The target is a DUF5615 domain-containing protein from Bacteroidota.

Target sequence: MSPTTSDLHIIQEAAATGEVILTHDTDFGTLLSFFGTSKPSVILFRIDKINSSLFYKLLTDNWSLICRPLEDGALVIFEEDKFRIRELPILRQRK

Starting nanobody, numbered sequentially: EVQLVESGGGLVQTGGSLRLSCTASGSISSFSAMGWYRQVPGTQYELVAGIIRSGGTIYEDSVKGRFTISRDNAKNTLYLQMNSLKPEDTGMYYCAGLDKETFESSWGQGTQVTVSS

Modelled complex:
Amino acid sequence: MSPTTSDLHIIQEAAATGEVILTHDTDFGTLLSFFGTSKPSVILFRIDKINSSLFYKLLTDNWSLICRPLEDGALVIFEEDKFRIRELPILRQRK
Amino acid sequence: EVQLVESGGGLVQTGGSLRLSCTASGSISSFSAMGWYRQVPGTQYELVAGIIRSGGTIYEDSVKGRFTISRDNAKNTLYLQMNSLKPEDTGMYYCAGLDKETFESSWGQGTQVTVSS
Repeated sequence: MSPTTSDLHIIQEAAATGEVILTHDTDFGTLLSFFGTSKPSVILFRIDKINSSLFYKLLTDNWSLICRPLEDGALVIFEEDKFRIRELPILRQRK
Repeated sequence: EVQLVESGGGLVQTGGSLRLSCTASGSISSFSAMGWYRQVPGTQYELVAGIIRSGGTIYEDSVKGRFTISRDNAKNTLYLQMNSLKPEDTGMYYCAGLDKETFESSWGQGTQVTVSS
């Protein structure tokens, strides 16, 4: 299943309303994800020279995997060739 | 795993002060953020104060103006200065750090703070 134009609009609206924070500032993303509640969710881009084309590609290519975590509360970190998901809030867990 | 060890807790009267220390077994520069959390047993952890590598800080509303978080990179230590203590500040205080590369958390064992009326 490929992403649709409406999926992109949903992501953009969530960012605009403050429901999901988009940032490439590692310190800002860290502060929000470490010290916040489970919301808002954060998408952190650790990629040099991100532009609007790359932004949309990362979201649409990975939407099926990140949609539910973002709805539930998560930090999603995009790197050059992978991404990571951390549940929010970040709390101690013993194995 | 980097180990964090808290100290400086104890029994103090309302209006008193304490300074908590948290020493890391590795460099605290490995953390993108560090903070203090507190818990009364049977409740959820409550963020008290946090600090990021660039120096930005955040405080819970109930401690603003009374508590100060700081760090000393040379001593590899995080501090929490607690002034004007109240009985509701009673709890176990934990130091925590967030790994800058993996975003995994490290936690200390806790130090007890008890504020008597």

All structures and binding changes here are computational predictions, unconfirmed by measurement.

Problem: What does p.Ala33Gly/p.Ile58Lys, in CDR1 and CDR2, do to the starting design?

Solution: Predicted affinity is much higher, and this becomes the parent, the design that later mutations build on. Ala33 packs against target Phe34 and Phe35, which Gly33 only grazes. Lys58 trades isoleucine's packing on target Phe35 for a hydrogen bond to its backbone. Binder Ile52 gains target Thr30, and framework Tyr45 and Tyr94 gain target Arg92. Losing a methyl may allow a closer fit, but neither mutation is isolated.

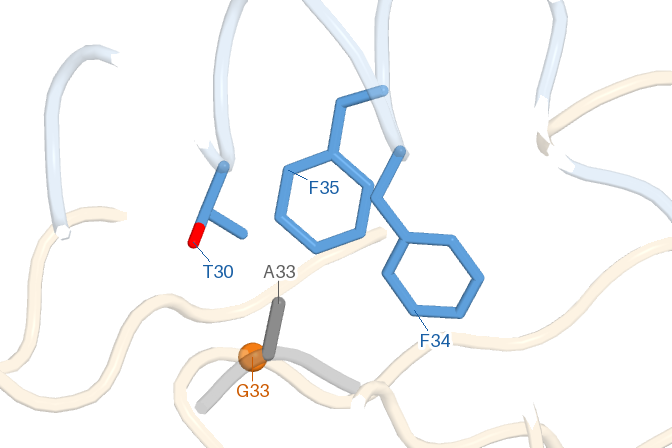
Position 33 in p.Ala33Gly, with the old side chain gray, the new residue orange and target Thr30, Phe34 and Phe35 blue. Each close-up shows one of several predicted models, with close polar atoms joined by dashes; a bond that most other predictions lack is treated as absent in the text.

Problem: How does p.Ser32Gly/p.Ile52Gly/p.Ser105Ile, spanning all three CDRs, fare?

Solution: It underperforms badly in silico, so the parent stays. The glycines give up Ser32's hydrogen bond to target Thr30 and Ile52's packing on target Asp27, Thr30, Leu31 and Phe35. Ile105 packs on target Ile90 and Leu91, but the pose shifts and binder Ser54 and Lys58 lose their hydrogen bonds. The deleted side chains probably help seat the nanobody.

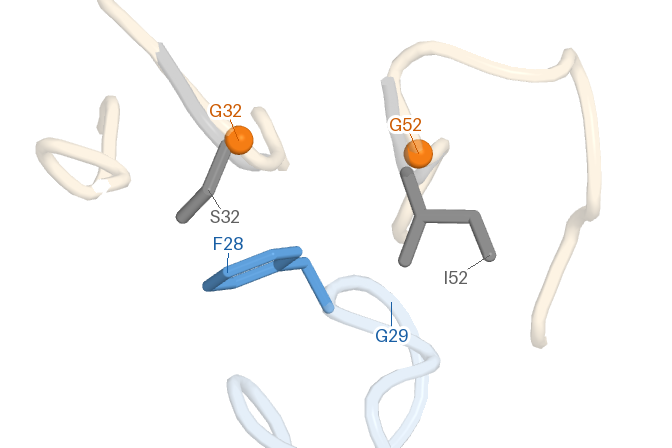
Mutations p.Ser32Gly/p.Ile52Gly near target Phe28 and Gly29, with the old binder laid onto the new pose.

Problem: What follows from p.Lys58Arg/p.Lys100Arg, in CDR2 and CDR3?

Solution: The predicted effect is neutral, and the parent is retained. Arg58 keeps the hydrogen bond to target Phe35's backbone and adds packing there. Position 100 bonds to target Arg46 through its own backbone, which either residue supplies. Both swaps preserve charge.

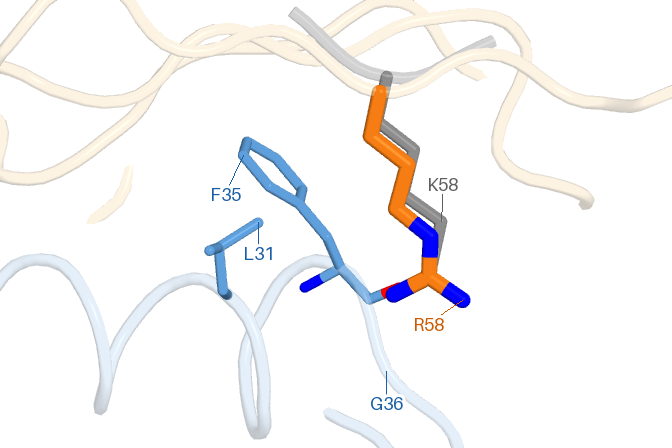
Mutation p.Lys58Arg beside target Leu31, Phe35 and Gly36.

Problem: What is the effect of p.Gly33Thr/p.Ala96Leu/p.Phe103Ile?

Solution: The predicted effect is strongly negative, and the variant is dropped. No reliable pose emerges. In the parent, Gly33 and Ala96 lie against target Phe34, where larger residues may not fit. Binder Phe103, in CDR3, covers target Thr26 and the hydrophobic strand residues Leu44, Leu75 and Ile77, a broad patch for isoleucine to fill.

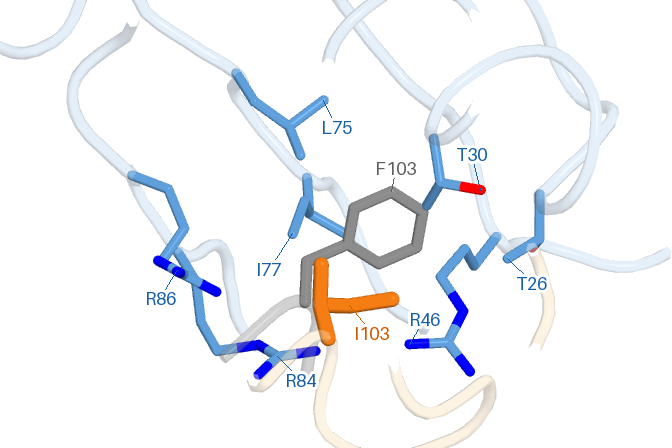
Mutation p.Phe103Ile with target Thr26, Thr30, Arg46, Leu75, Ile77, Arg84 and Arg86.

Problem: What happens with p.Gly50Ser/p.Gly97Leu, in CDR2 and CDR3?

Solution: The pair is predicted to destabilize the complex severely and is discarded. Gly50 and Gly97 lightly touch target Phe35 and Phe34, respectively, and the variant cannot be placed with confidence. Added side chains may crowd these rings or alter the binder's backbone.

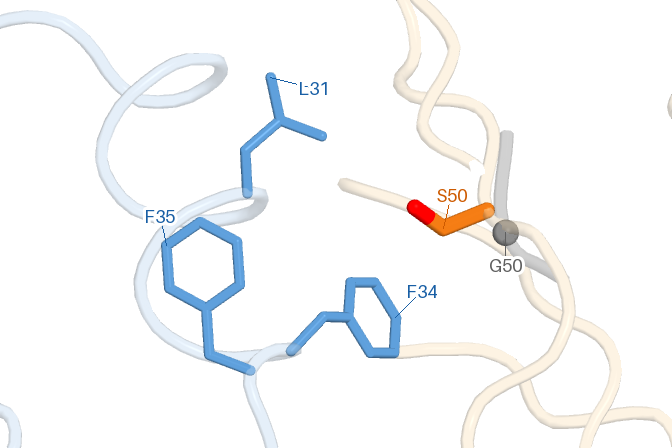
Mutation p.Gly50Ser beside target Leu31, Phe34 and Phe35.

Problem: How does the CDR3 pair p.Leu98Met/p.Phe103Leu compare with the parent?

Solution: Predicted affinity is lower, so the parent stands. Met98 keeps target Phe34 but loses Ile90. Leu103 holds only target Ile77 from phenylalanine's patch. A new salt bridge from binder Arg53 to target Asp27 apparently cannot repay the lost hydrophobic packing.

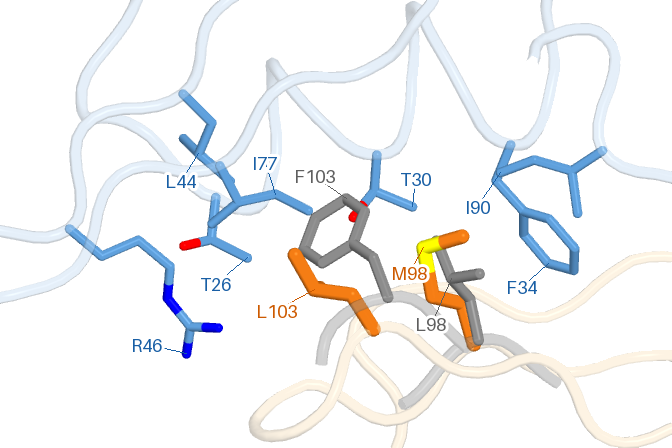
Mutations p.Leu98Met/p.Phe103Leu among target Thr26, Thr30, Phe34, Leu44, Arg46, Ile77 and Ile90.

Problem: What does p.Gly33Ile/p.Leu98Glu do?

Solution: It greatly underperforms the parent in silico and is set aside. The model finds no dependable arrangement. Ile33 adds bulk beside the target helix, while Glu98 puts a charge where leucine packs on target Phe34 and Ile90. Either could be costly.

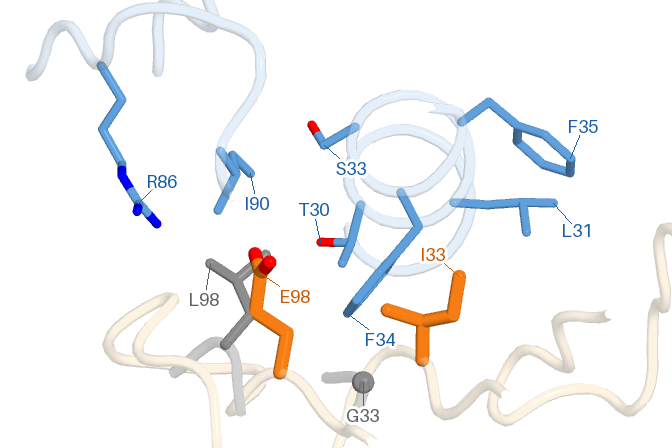
Mutations p.Gly33Ile/p.Leu98Glu among target Thr30, Leu31, Ser33, Phe34, Phe35, Arg86 and Ile90.

Problem: What comes of p.Lys58Arg/p.Ser105Tyr?

Solution: Predicted affinity is far lower, leaving the parent unchanged. Tyr105 packs on target Phe34, Ile90 and Leu91, which serine only brushes. However, position 58 loses its hydrogen bond, binder Ala96 leaves target Phe34, and binder Tyr45 and Tyr94 leave target Arg92. Since Arg58 is tolerated in round 3, tyrosine's bulk is the likelier cause.

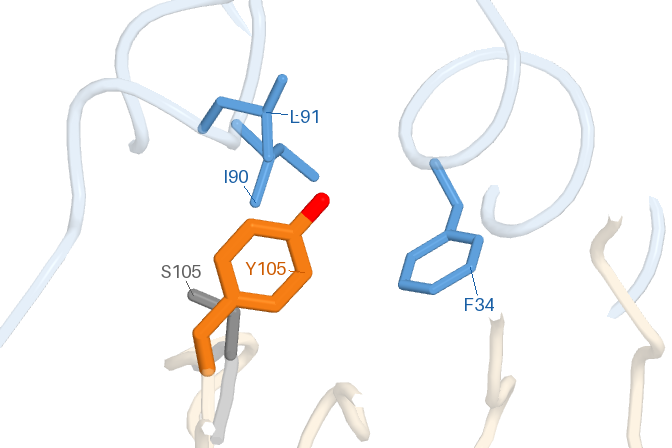
Mutation p.Ser105Tyr beside target Phe34, Ile90 and Leu91.

Problem: How does p.Arg53Ser/p.Lys100Arg, in CDR2 and CDR3, perform?

Solution: The predicted effect is positive, making this the new parent. Arg53 hardly reaches target Asp27, whereas the short hydroxyl side chain of Ser53 hydrogen-bonds to it. Arg100 keeps the backbone bond to target Arg46. Serine is the more plausible contributor, though it is never tested alone.

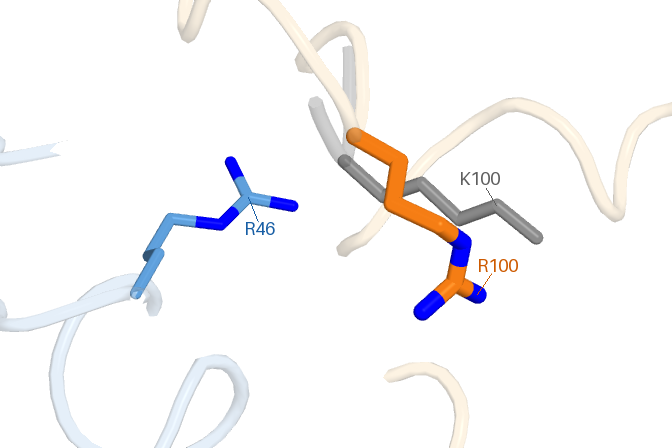
Mutation p.Lys100Arg beside target Arg46.

Problem: What results from p.Gly50Ser/p.Ser53His/p.Phe103Glu?

Solution: These mutations are predicted to destabilize the complex greatly and are not kept. The pose becomes uncertain. His53 replaces a hydrogen-bond partner of target Asp27, Ser50 again adds bulk near target Phe35, and Glu103 brings charge to a hydrophobic patch.

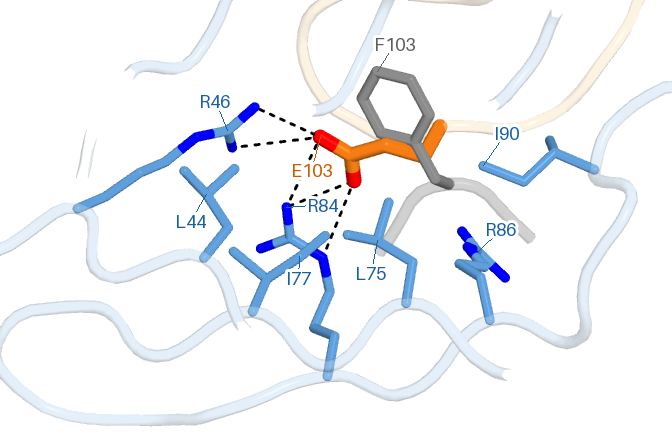
Mutation p.Phe103Glu among target Leu44, Arg46, Leu75, Ile77, Arg84, Arg86 and Ile90.

Problem: What does p.Ser32Thr/p.Gly97Arg/p.Arg100Glu change?

Solution: The variant underperforms in silico, and the parent remains. Thr32 keeps the hydrogen bond to target Thr30 and adds packing, Arg97 still just skims target Phe34, and Glu100 preserves the backbone bond to target Arg46. These contacts do not explain the decline.

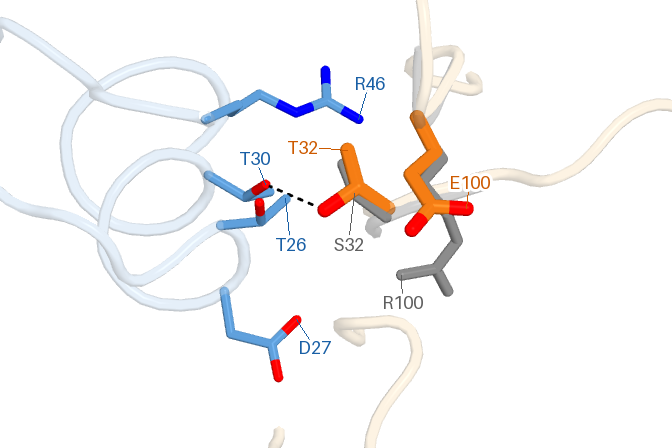
Mutations p.Ser32Thr/p.Arg100Glu near target Thr26, Asp27, Thr30 and Arg46.

Problem: How does p.Ser54Val/p.Lys58Val/p.Phe103Ile fare?

Solution: Its predicted effect is sharply negative, so it is dropped. Valine side chains cannot hydrogen-bond: position 54 loses target Asp27, and position 58 merely packs on target Phe35. Ile103 packs only on target Ile77. Binder Arg100 gains a salt bridge to target Asp27, but the polar and hydrophobic losses seem to outweigh it.

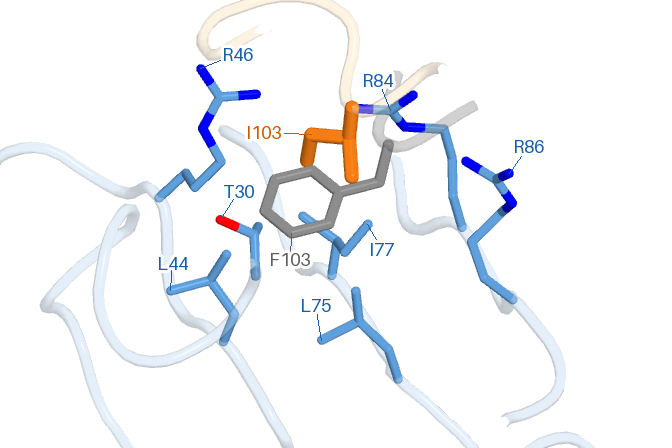
Mutation p.Phe103Ile among target Thr30, Leu44, Arg46, Leu75, Ile77, Arg84 and Arg86.

Problem: What is the outcome of p.Gly50Asn/p.Ser105His?

Solution: Predicted affinity is much lower, and the parent stays. No convincing pose is found. Both mutations enlarge small residues, Gly50 beside target Phe35 and Ser105 beside target Phe34 and the Ile90–Arg92 loop, so crowding is plausible.

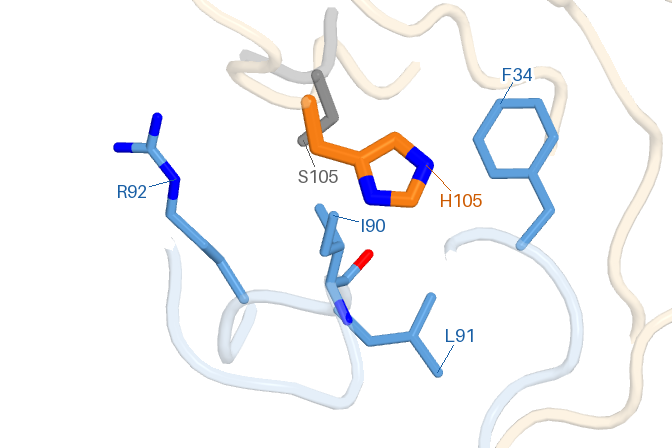
Mutation p.Ser105His beside target Phe34, Ile90, Leu91 and Arg92.

Problem: What does p.Ala96Met/p.Phe103Leu do in CDR3?

Solution: It is predicted to destabilize the complex markedly and is discarded. The variant has no trustworthy pose. Leu103 still permits one in round 6, hinting that methionine overfills Ala96's place against target Phe34.

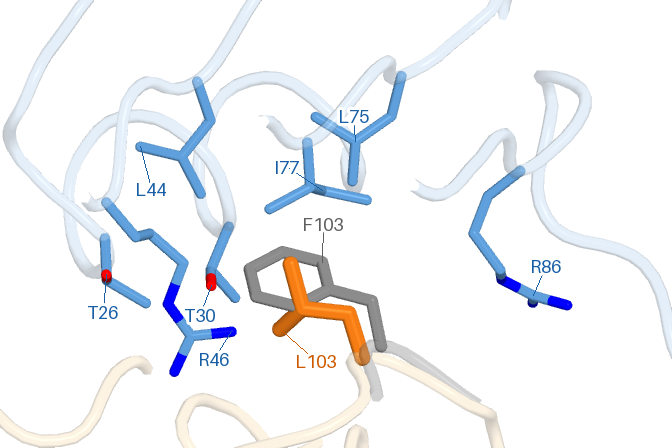
Mutation p.Phe103Leu among target Thr26, Thr30, Leu44, Arg46, Leu75, Ile77 and Arg86.

Problem: How does p.Met34Arg/p.Ile52Leu/p.Phe103Trp, across the three CDRs, compare?

Solution: It outperforms the parent in silico and replaces it. Trp103 covers target Thr26, Leu44, Leu75 and Ile77, losing Ile90, while its backbone bonds to target Arg86. Leu52 retains isoleucine's packing except on target Leu31. Binder Arg34, like methionine, is only in light contact. The larger ring may fill the hydrophobic patch better, but the gain belongs to the whole set.

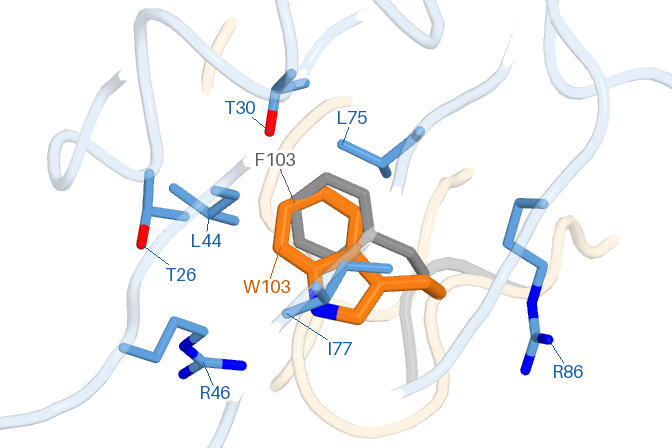
Mutation p.Phe103Trp among target Thr26, Thr30, Leu44, Arg46, Leu75, Ile77 and Arg86.

Problem: What follows from p.Arg100Tyr/p.Trp103Asp/p.Glu104Val, all in CDR3?

Solution: The predicted effect is heavily negative, so the parent holds. The complex cannot be modelled reliably. Asp103 substitutes a small charged group for the aromatic ring, and Val104 cannot form glutamate's salt bridge with target Arg86. Tyr100's role is unclear.

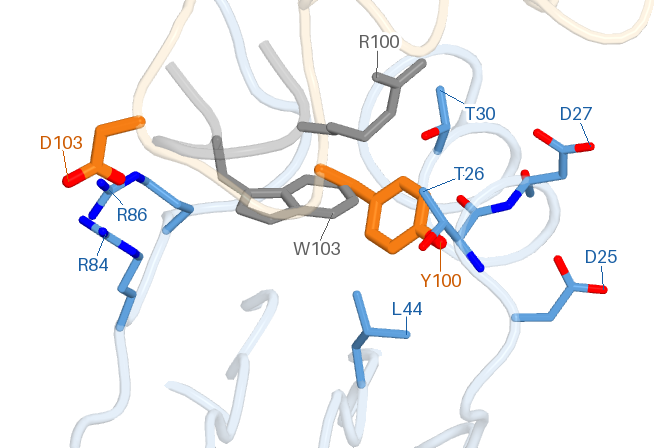
Mutations p.Arg100Tyr/p.Trp103Asp laid onto the parent's pose, with target Asp25, Thr26, Asp27, Thr30, Leu44, Arg84 and Arg86.

Problem: What happens with p.Gly33Glu/p.Arg100Phe?

Solution: Predicted affinity is lower, and the pair is not adopted. Phe100 keeps the backbone bond to target Arg46 and adds packing on target Thr26. Glu33 finds no stable partner, while binder Ser32 and Tyr37 lose their hydrogen bonds to target Thr30 and Phe34. Glutamate may displace the binder from this helix.

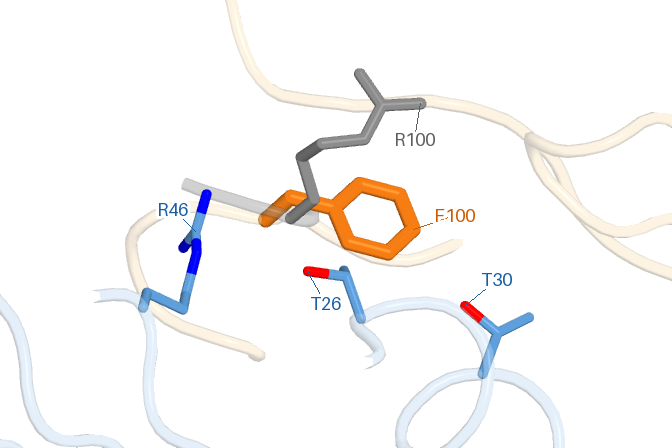
Mutation p.Arg100Phe near target Thr26, Thr30 and Arg46.

The best design comes from round 15 and far outperforms the start in silico, with a confidently modelled interface. It carries p.Ala33Gly/p.Met34Arg/p.Ile52Leu/p.Arg53Ser/p.Ile58Lys/p.Lys100Arg/p.Phe103Trp.

Final sequence: EVQLVESGGGLVQTGGSLRLSCTASGSISSFSGRGWYRQVPGTQYELVAGILSSGGTKYEDSVKGRFTISRDNAKNTLYLQMNSLKPEDTGMYYCAGLDRETWESSWGQGTQVTVSS

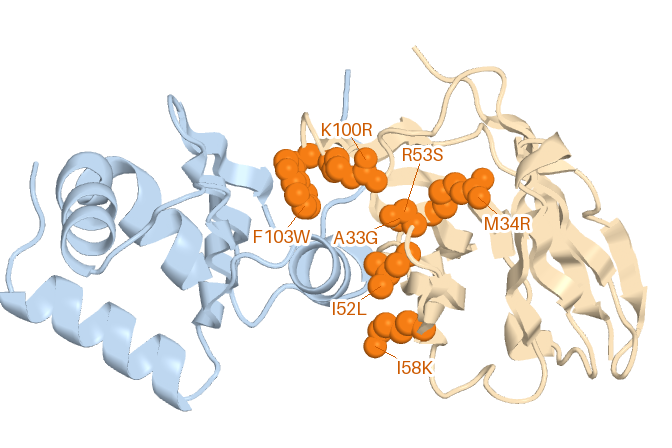
The final complex, with the target pale blue, the binder pale orange and side chains that differ from the start as orange spheres.

Against this target, the predictions favor a large aromatic at binder position 103 over target Leu44, Leu75 and Ile77. They favor hydrophobic residues at binder 52 and 98 against the helix bearing target Thr30, Phe34 and Phe35. Framework Tyr37 and Leu47 also meet that helix, while Tyr45, Tyr94 and Trp107 pack on the target's Arg92 loop.

The preferred polar residues are binder Ser32 for target Thr30, serines at binder 53 and 54 near target Asp27, lysine or arginine at binder 58, and binder Glu104 for target Arg86. CDR3 also bonds through its backbone to target Arg46, Arg84 and Arg86.

The predictions disfavor enlarging binder Gly33, Gly50, Ala96, Gly97 or Ser105, stripping the side chain from 52, placing acids at 98 or 103, and using aliphatic residues at 103. Every round combines mutations, so these preferences for single positions remain inferences.